# Side-chain substitutions in a nanobody designed against RsfS

The target is the ribosomal silencing factor RsfS from Actinomycetota.

Target sequence: MNARGARALDAREHALLAAEAASDKKAVDLIAMNVADQLVVTDYFVIATGTSDRHVATIAEAVERRMRDAGVHCIGREGEREARWILLDFGDVVMHVFQPAEREFYRLDKLWNDAERLALPEEIASPETAGAGAGAPDGE

Starting nanobody, numbered sequentially along the chain: EVQLVESGGGLVQTGDSLRLSCAASGSIPNLWYMAWFRQAPGKQRELVARVYPSGSTYYADFAKVRFTISRDTAKQTVYLQMSSLRPEDTAVYYCAVVTLSQSYWGQGTQVTVSS

Folding the sequences together gives this model.
Amino acid sequence: MNARGARALDAREHALLAAEAASDKKAVDLIAMNVADQLVVTDYFVIATGTSDRHVATIAEAVERRMRDAGVHCIGREGEREARWILLDFGDVVMHVFQPAEREFYRLDKLWNDAERLALPEEIASPETAGAGAGAPDGE
Amino acid sequence: EVQLVESGGGLVQTGDSLRLSCAASGSIPNLWYMAWFRQAPGKQRELVARVYPSGSTYYADFAKVRFTISRDTAKQTVYLQMSSLRPEDTAVYYCAVVTLSQSYWGQGTQVTVSS
């Protein structure tokens, strides 16, 4: 028998893990939001942008693999066929990976403008192409 | 605003079947899924099943064999078909409609399974 139910701190750690996995694949505009009070059914949304359908799919696959390696299984998936917006439901965390047009159209971060943002370490929130991790403007 | 109307609960015997229904009224922009949850006396509310707009489903382990979730998109209605009911299925069953910005909950319908 594996450990019983996660503590509230486990949900935060799972959100950070999902964000890190997305960042490792060069996801853009990463944010994480505490949605627990209003949605009740989940604790965090993690939102990322990929620049193409292949990039979106790559990000989503990496997130699912990293979460699975940590014992967090995906219980719902939507949008994988076209990869314009992939949703991965991990129970206490939901990963959203958008292409830019879909990110702007749905405006999840604006919809949740009043939600508490989970502070992401800078190296995760703004992944860099340089190995040194120096901050650079995105869009090179 | 979304309003949910649940029906189909009641008192039944071990081995019986019941079908729960939940009709949602109003526009549901950005629907993520519809679901059934249950809460037995003295226990925490637990997921029974979810159904996504694609038609994909997810079931809790206790529900996988005996329960089926489905929906009628035209009526904005979600169903839970429960078969081979046992006393341990006794609970208040709650319908949920979850969008990307808010969850809506029914008031619950009681299911009681006697020996």

All structures and effects on binding here are a model's predictions, plausible guesses that have not been measured.

## Step 1: W32→Y

W32→Y, in CDR1, ranks worse than the starting nanobody. Tryptophan lies against the target's T42, F45, L87, D89 and V94. Tyrosine keeps L87 and V94 and hydrogen-bonds to D89, but lets go of T42 and F45, while the binder's Y33 loses the target's V41. The new polar bond apparently does not repay the lost packing on this largely hydrophobic patch. The start remains the best design so far.

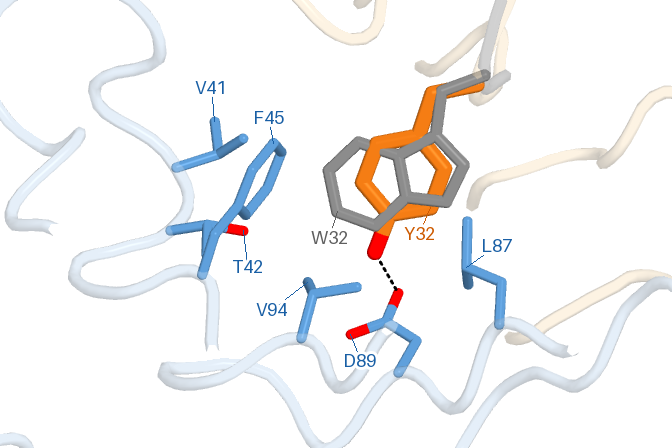
W32→Y, with the old side chain in gray, the new one in orange, and target residues including F45, L87 and D89 in blue. In every panel, a dashed line is a polar contact in that particular model; the description keeps to bonds found in a majority of the models.

## Step 2: W32→L/V98→I/L100→F/S101→G

W32→L/V98→I/L100→F/S101→G, one substitution in CDR1 and three in CDR3, is favored by the calculation. L32 keeps only the target's L87 and V94, and I98 keeps V41 but not L39. F100 retains leucine's packing on the target's W85 and L108 and its backbone hydrogen bond to W112, and adds F45, L87 and H96. G101, like serine, only grazes the target.

Elsewhere, the binder's Y52 now packs on the target's D89, and its S54 and S103 gain backbone hydrogen bonds to E78 and Q38 respectively, although Y33 loses V41. No single substitution can take the credit. All four carry forward as the best design so far.

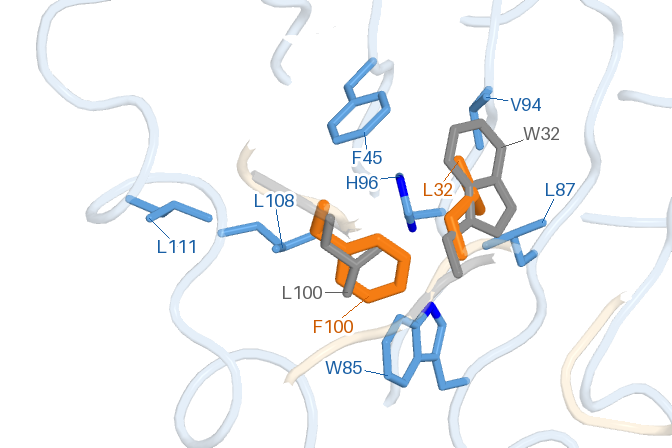
L100→F and W32→L near the target's F45, W85, L87, V94 and H96.

## Step 3: N30→A

With N30→A in CDR1, the nanobody is far less likely to bind, by the model. Asparagine rests against the target's Y106, whereas alanine makes no stable contact, and the binder's L32 also slips off the target's V94. A methyl group is probably too short to support this end of the loop. N30 stays.

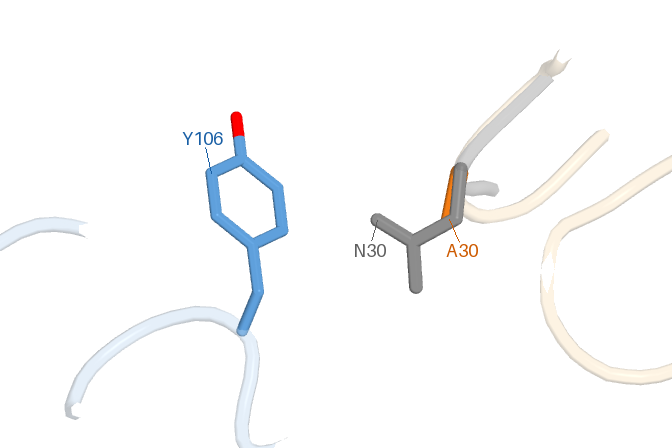
N30→A beside the target's Y106.

## Step 4: R50→K

R50→K, in CDR2, is far superior by the score. Both residues form a salt bridge with the target's D89, and the only other difference is that the binder's F100 stops packing on the target's F45 and L87. Lysine's compact charged tip might fit more easily than arginine's broad guanidinium, but the contacts do not explain the gain. K50 joins the best design so far.

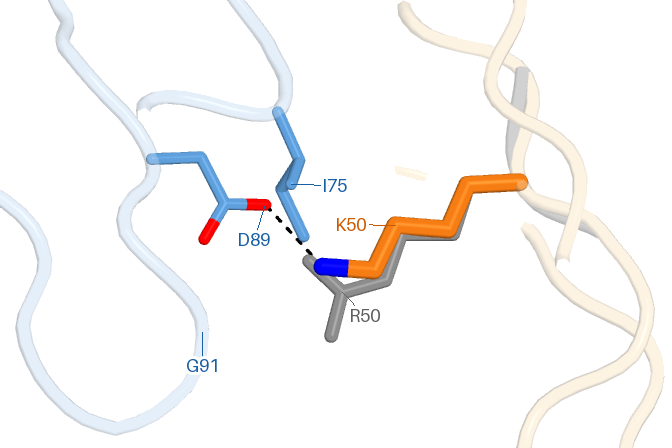
R50→K with the target's I75, D89 and G91.

## Step 5: G101→P

The calculation strongly disfavors G101→P in CDR3. Glycine only brushes the target's Q38, L39, L111 and W112. Proline makes a backbone hydrogen bond to W112, and the binder's F100 regains the target's F45, so the contacts alone would suggest a gain. Proline restricts backbone angles and removes an amide hydrogen, which may strain a loop that glycine accommodates easily. G101 is kept.

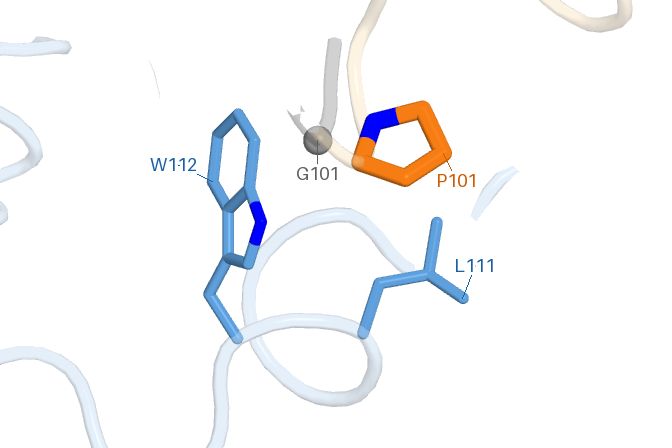
G101→P next to the target's L111 and W112.

## Step 6: Y58→L

Y58→L, in CDR2, ranks far worse. Leucine still packs on the target's I75, as tyrosine does, but two neighbors suffer: the binder's Y52 loses its packing on the target's D89, and S54 its backbone hydrogen bond to E78. The flat ring may help seat CDR2 against the target's strands in a way a branched chain cannot. Y58 remains.

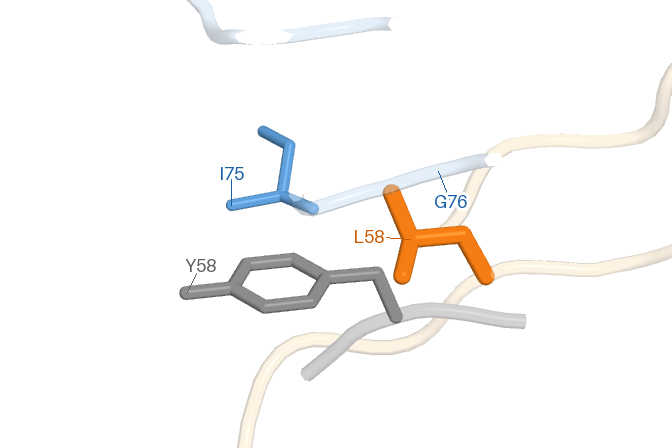
Y58→L against the target's I75 and G76.

## Step 7: N30→F

N30→F ranks about level with the best design so far. Asparagine's contact with the target's Y106 is light in this comparison, while phenylalanine packs on both Y106 and L111. The binder's L32 also picks up the target's W85 and H96, and P53 picks up E78. There is room for a ring, but the extra contacts bring no predicted benefit, and N30 is retained.

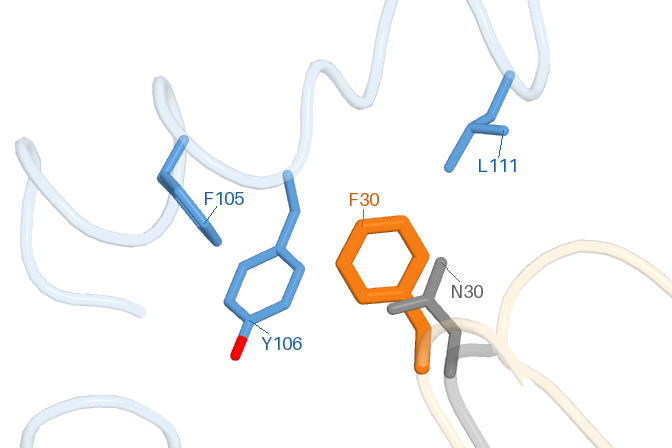
N30→F among the target's F105, Y106 and L111.

## Step 8: P53→A/Y58→N/F100→D/S103→G

P53→A/Y58→N/F100→D/S103→G, split between CDR2 and CDR3, is far inferior by the score. The model cannot place this variant reliably, so only the old contacts are known. P53 grazes the target's E78, Y58 covers I75, F100 packs on W85, H96, Y106 and L108, and S103 hydrogen-bonds to the backbone of Q38 and L39.

Putting aspartate's charge in a hydrophobic site is a plausible cause, as is losing the ring at 58, given step 6. Their effects cannot be separated, and none of the four is kept.

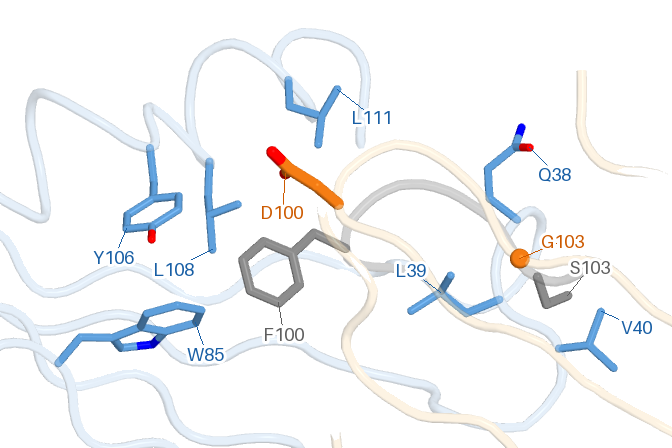
F100→D and S103→G, laid onto the earlier design's pose, with the target's Q38, L39, W85 and L108.

## Step 9: S103→A

The calculation is essentially indifferent to S103→A in CDR3. Serine packs on the target's L39 and hydrogen-bonds to the backbone of Q38 and L39, while alanine keeps only the packing. Those bonds may be worth little because water can replace them. The best design so far keeps S103.

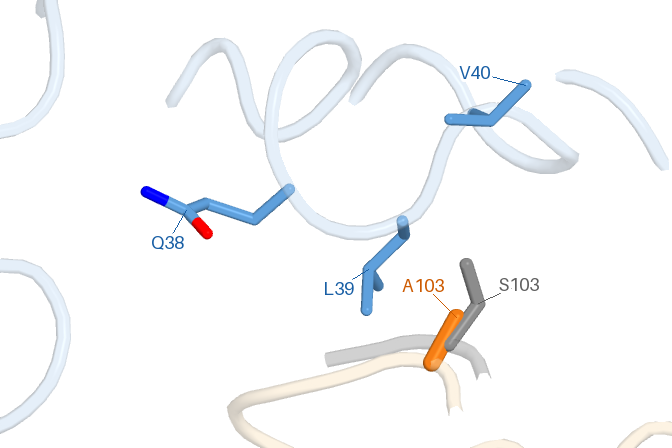
S103→A beside the target's Q38, L39 and V40.

## Step 10: K50→R/T99→D/G101→A/Q102→G

By the model, K50→R/T99→D/G101→A/Q102→G is much less likely to bind. R50 preserves the salt bridge to the target's D89. In CDR3, D99 skims the target's L39 as threonine does, A101 now packs on L111, and G102 stays only loosely near Q38, L39 and W112.

These contacts show no obvious defect. Restoring arginine undoes the large gain of step 4 and is a likely contributor, though the other three may matter too. The set is dropped.

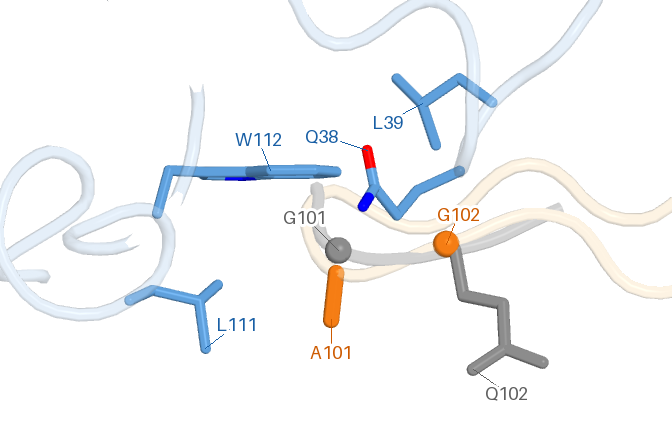
G101→A and Q102→G near the target's Q38, L39, L111 and W112.

## Step 11: F100→V

F100→V, in CDR3, ranks better. Valine gives up the ring's contacts with the target's H96 and Y106, but keeps the packing on W85 and L108 and the backbone hydrogen bond to W112. The binder's P53 also settles against the target's E78.

Leucine, phenylalanine and valine all share the W85, L108 and W112 contacts, which suggests that these are the ones that count. The smaller side chain may simply make them with less crowding. V100 becomes part of the best design so far.

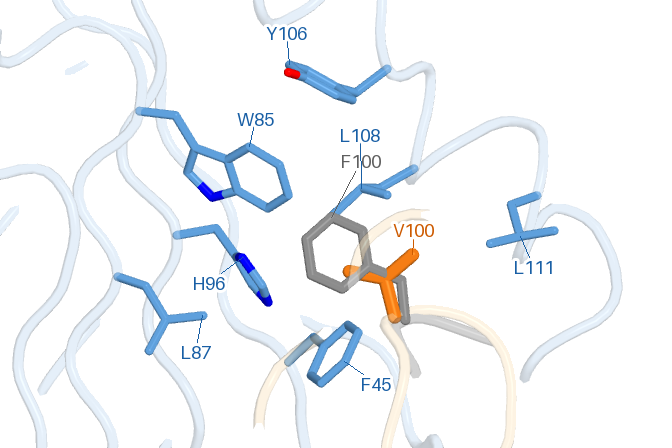
F100→V among the target's W85, H96, Y106 and L108.

## Step 12: Q102→G

Q102→G on its own is neither superior nor inferior by the score to any real degree. Glutamine hardly reaches the target's Q38 and L39, and glycine is similarly peripheral, with a faint added contact to W112. The binder's I98 gains packing on L39. This side chain seems dispensable, making its removal an unlikely sole cause of the drop in step 10. Q102 stays.

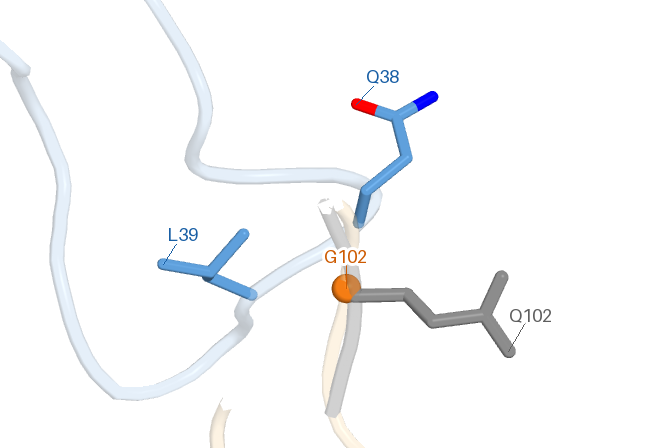
Q102→G beside the target's Q38 and L39.

## Step 13: N30→W

With N30→W, the nanobody is about as likely to bind as before, by the model. Tryptophan keeps asparagine's contact with the target's Y106 and adds F105. Taken with alanine and phenylalanine, this suggests that position 30 needs to reach Y106 but gains little from further bulk. N30 again remains.

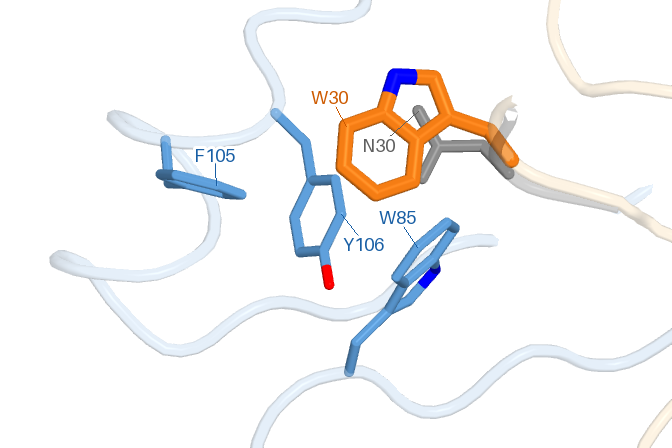
N30→W near the target's W85, F105 and Y106.

## Step 14: Y52→E

Y52→E, in CDR2, is heavily disfavored by the calculation. Tyrosine lies across the target's G76, E78 and D89 and hydrogen-bonds to D89. With glutamate, the model finds no convincing arrangement of the complex. The substitution removes a ring suited to the flat surface over a glycine and would place a negative charge near two others, so both lost packing and repulsion are likely. Y52 is kept.

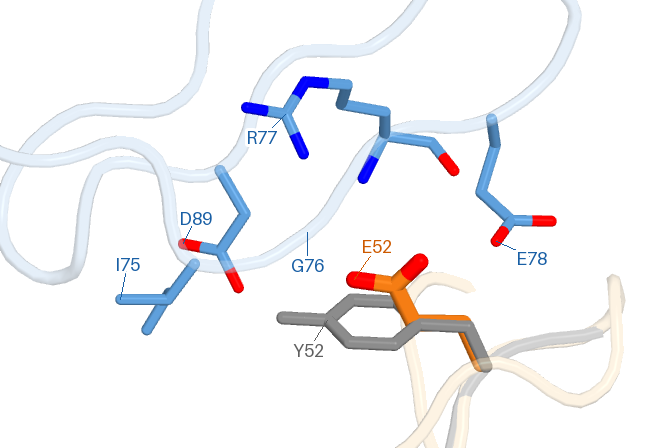
Y52→E, laid onto the earlier design's pose, with the target's G76, E78 and D89.

## Step 15: L32→A/Y33→I/Y52→N/I98→E

L32→A/Y33→I/Y52→N/I98→E, spanning all three CDRs, ranks far worse, and its position on the target is uncertain. Beforehand, L32 packs on the target's F45 and L87, Y33 only skirts V41, T42 and D89, Y52 covers G76, E78 and D89, and I98 packs on V41.

The set shrinks one hydrophobic contact, removes the ring at 52 and puts a charge where a valine of the target is covered. Any of these could be responsible, and all four substitutions are discarded.

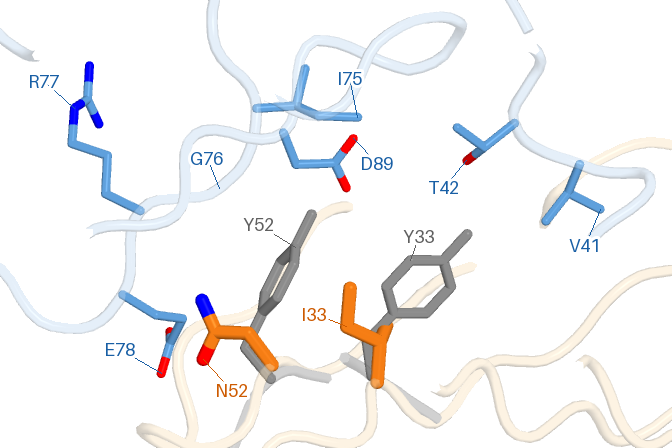
Y52→N and Y33→I, laid onto the earlier design's pose, with the target's V41, G76, E78 and D89.

## Step 16: K50→V

K50→V is far inferior by the score. Lysine pairs with the target's D89, whereas the valine variant has no dependable predicted placement. Short and uncharged, valine cannot make that salt bridge and would probably leave the carboxylate covered without a counter-charge. K50 stays.

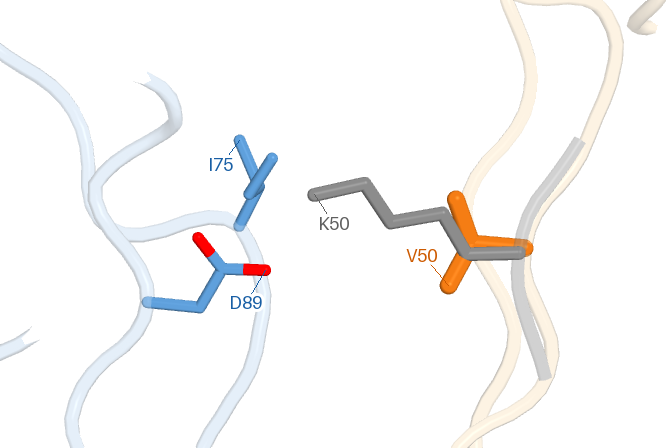
K50→V, laid onto the earlier design's pose, with the target's I75 and D89.

## What the predictions favor against RsfS

The best design overall comes from step 11 and carries W32→L/R50→K/V98→I/L100→V/S101→G. It ranks far better than the start, and its interface is predicted with confidence.

Final nanobody: EVQLVESGGGLVQTGDSLRLSCAASGSIPNLLYMAWFRQAPGKQRELVAKVYPSGSTYYADFAKVRFTISRDTAKQTVYLQMSSLRPEDTAVYYCAVITVGQSYWGQGTQVTVSS

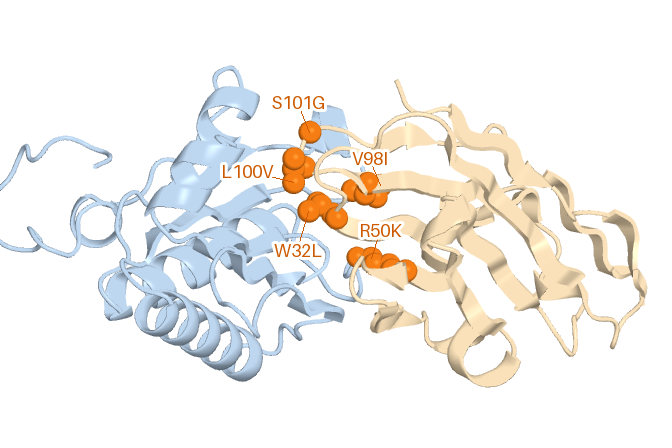
The whole final complex, with the target in pale blue, the binder in pale orange, and side chains that differ from the start as orange spheres.

On the target's strands, the predictions favor a positive charge at binder position 50 to pair with D89, with lysine well ahead of arginine. They also favor tyrosine at 52, over the target's G76, E78 and D89, and at 58, over I75. The binder's S54 and S56 hydrogen-bond to the target's E78, although neither is varied.

The rest of the modelled interface is mostly hydrophobic. At binder position 100, valine is preferred to phenylalanine for packing on the target's W85 and L108, with the backbone bonded to W112. The binder's L32 covers the target's F45 and L87, and I98 joins framework residues F37 and W105 around the target's V41, though the individual value of L32 and I98 is not isolated. Position 30 seems to need enough length to reach the target's Y106, and asparagine suffices. Glycine at 102 and alanine at 103 are each tolerated.

The predictions argue against losing the charge at 50, an acid at 52, leucine at 58, alanine at 30, tyrosine in place of tryptophan at 32, and proline at 101. Acids at 98 and 100 are suspect too, but appear only alongside other substitutions. Added contacts are a poor guide on this target, since larger rings at 30 gain nothing and a smaller side chain at 100 ranks better.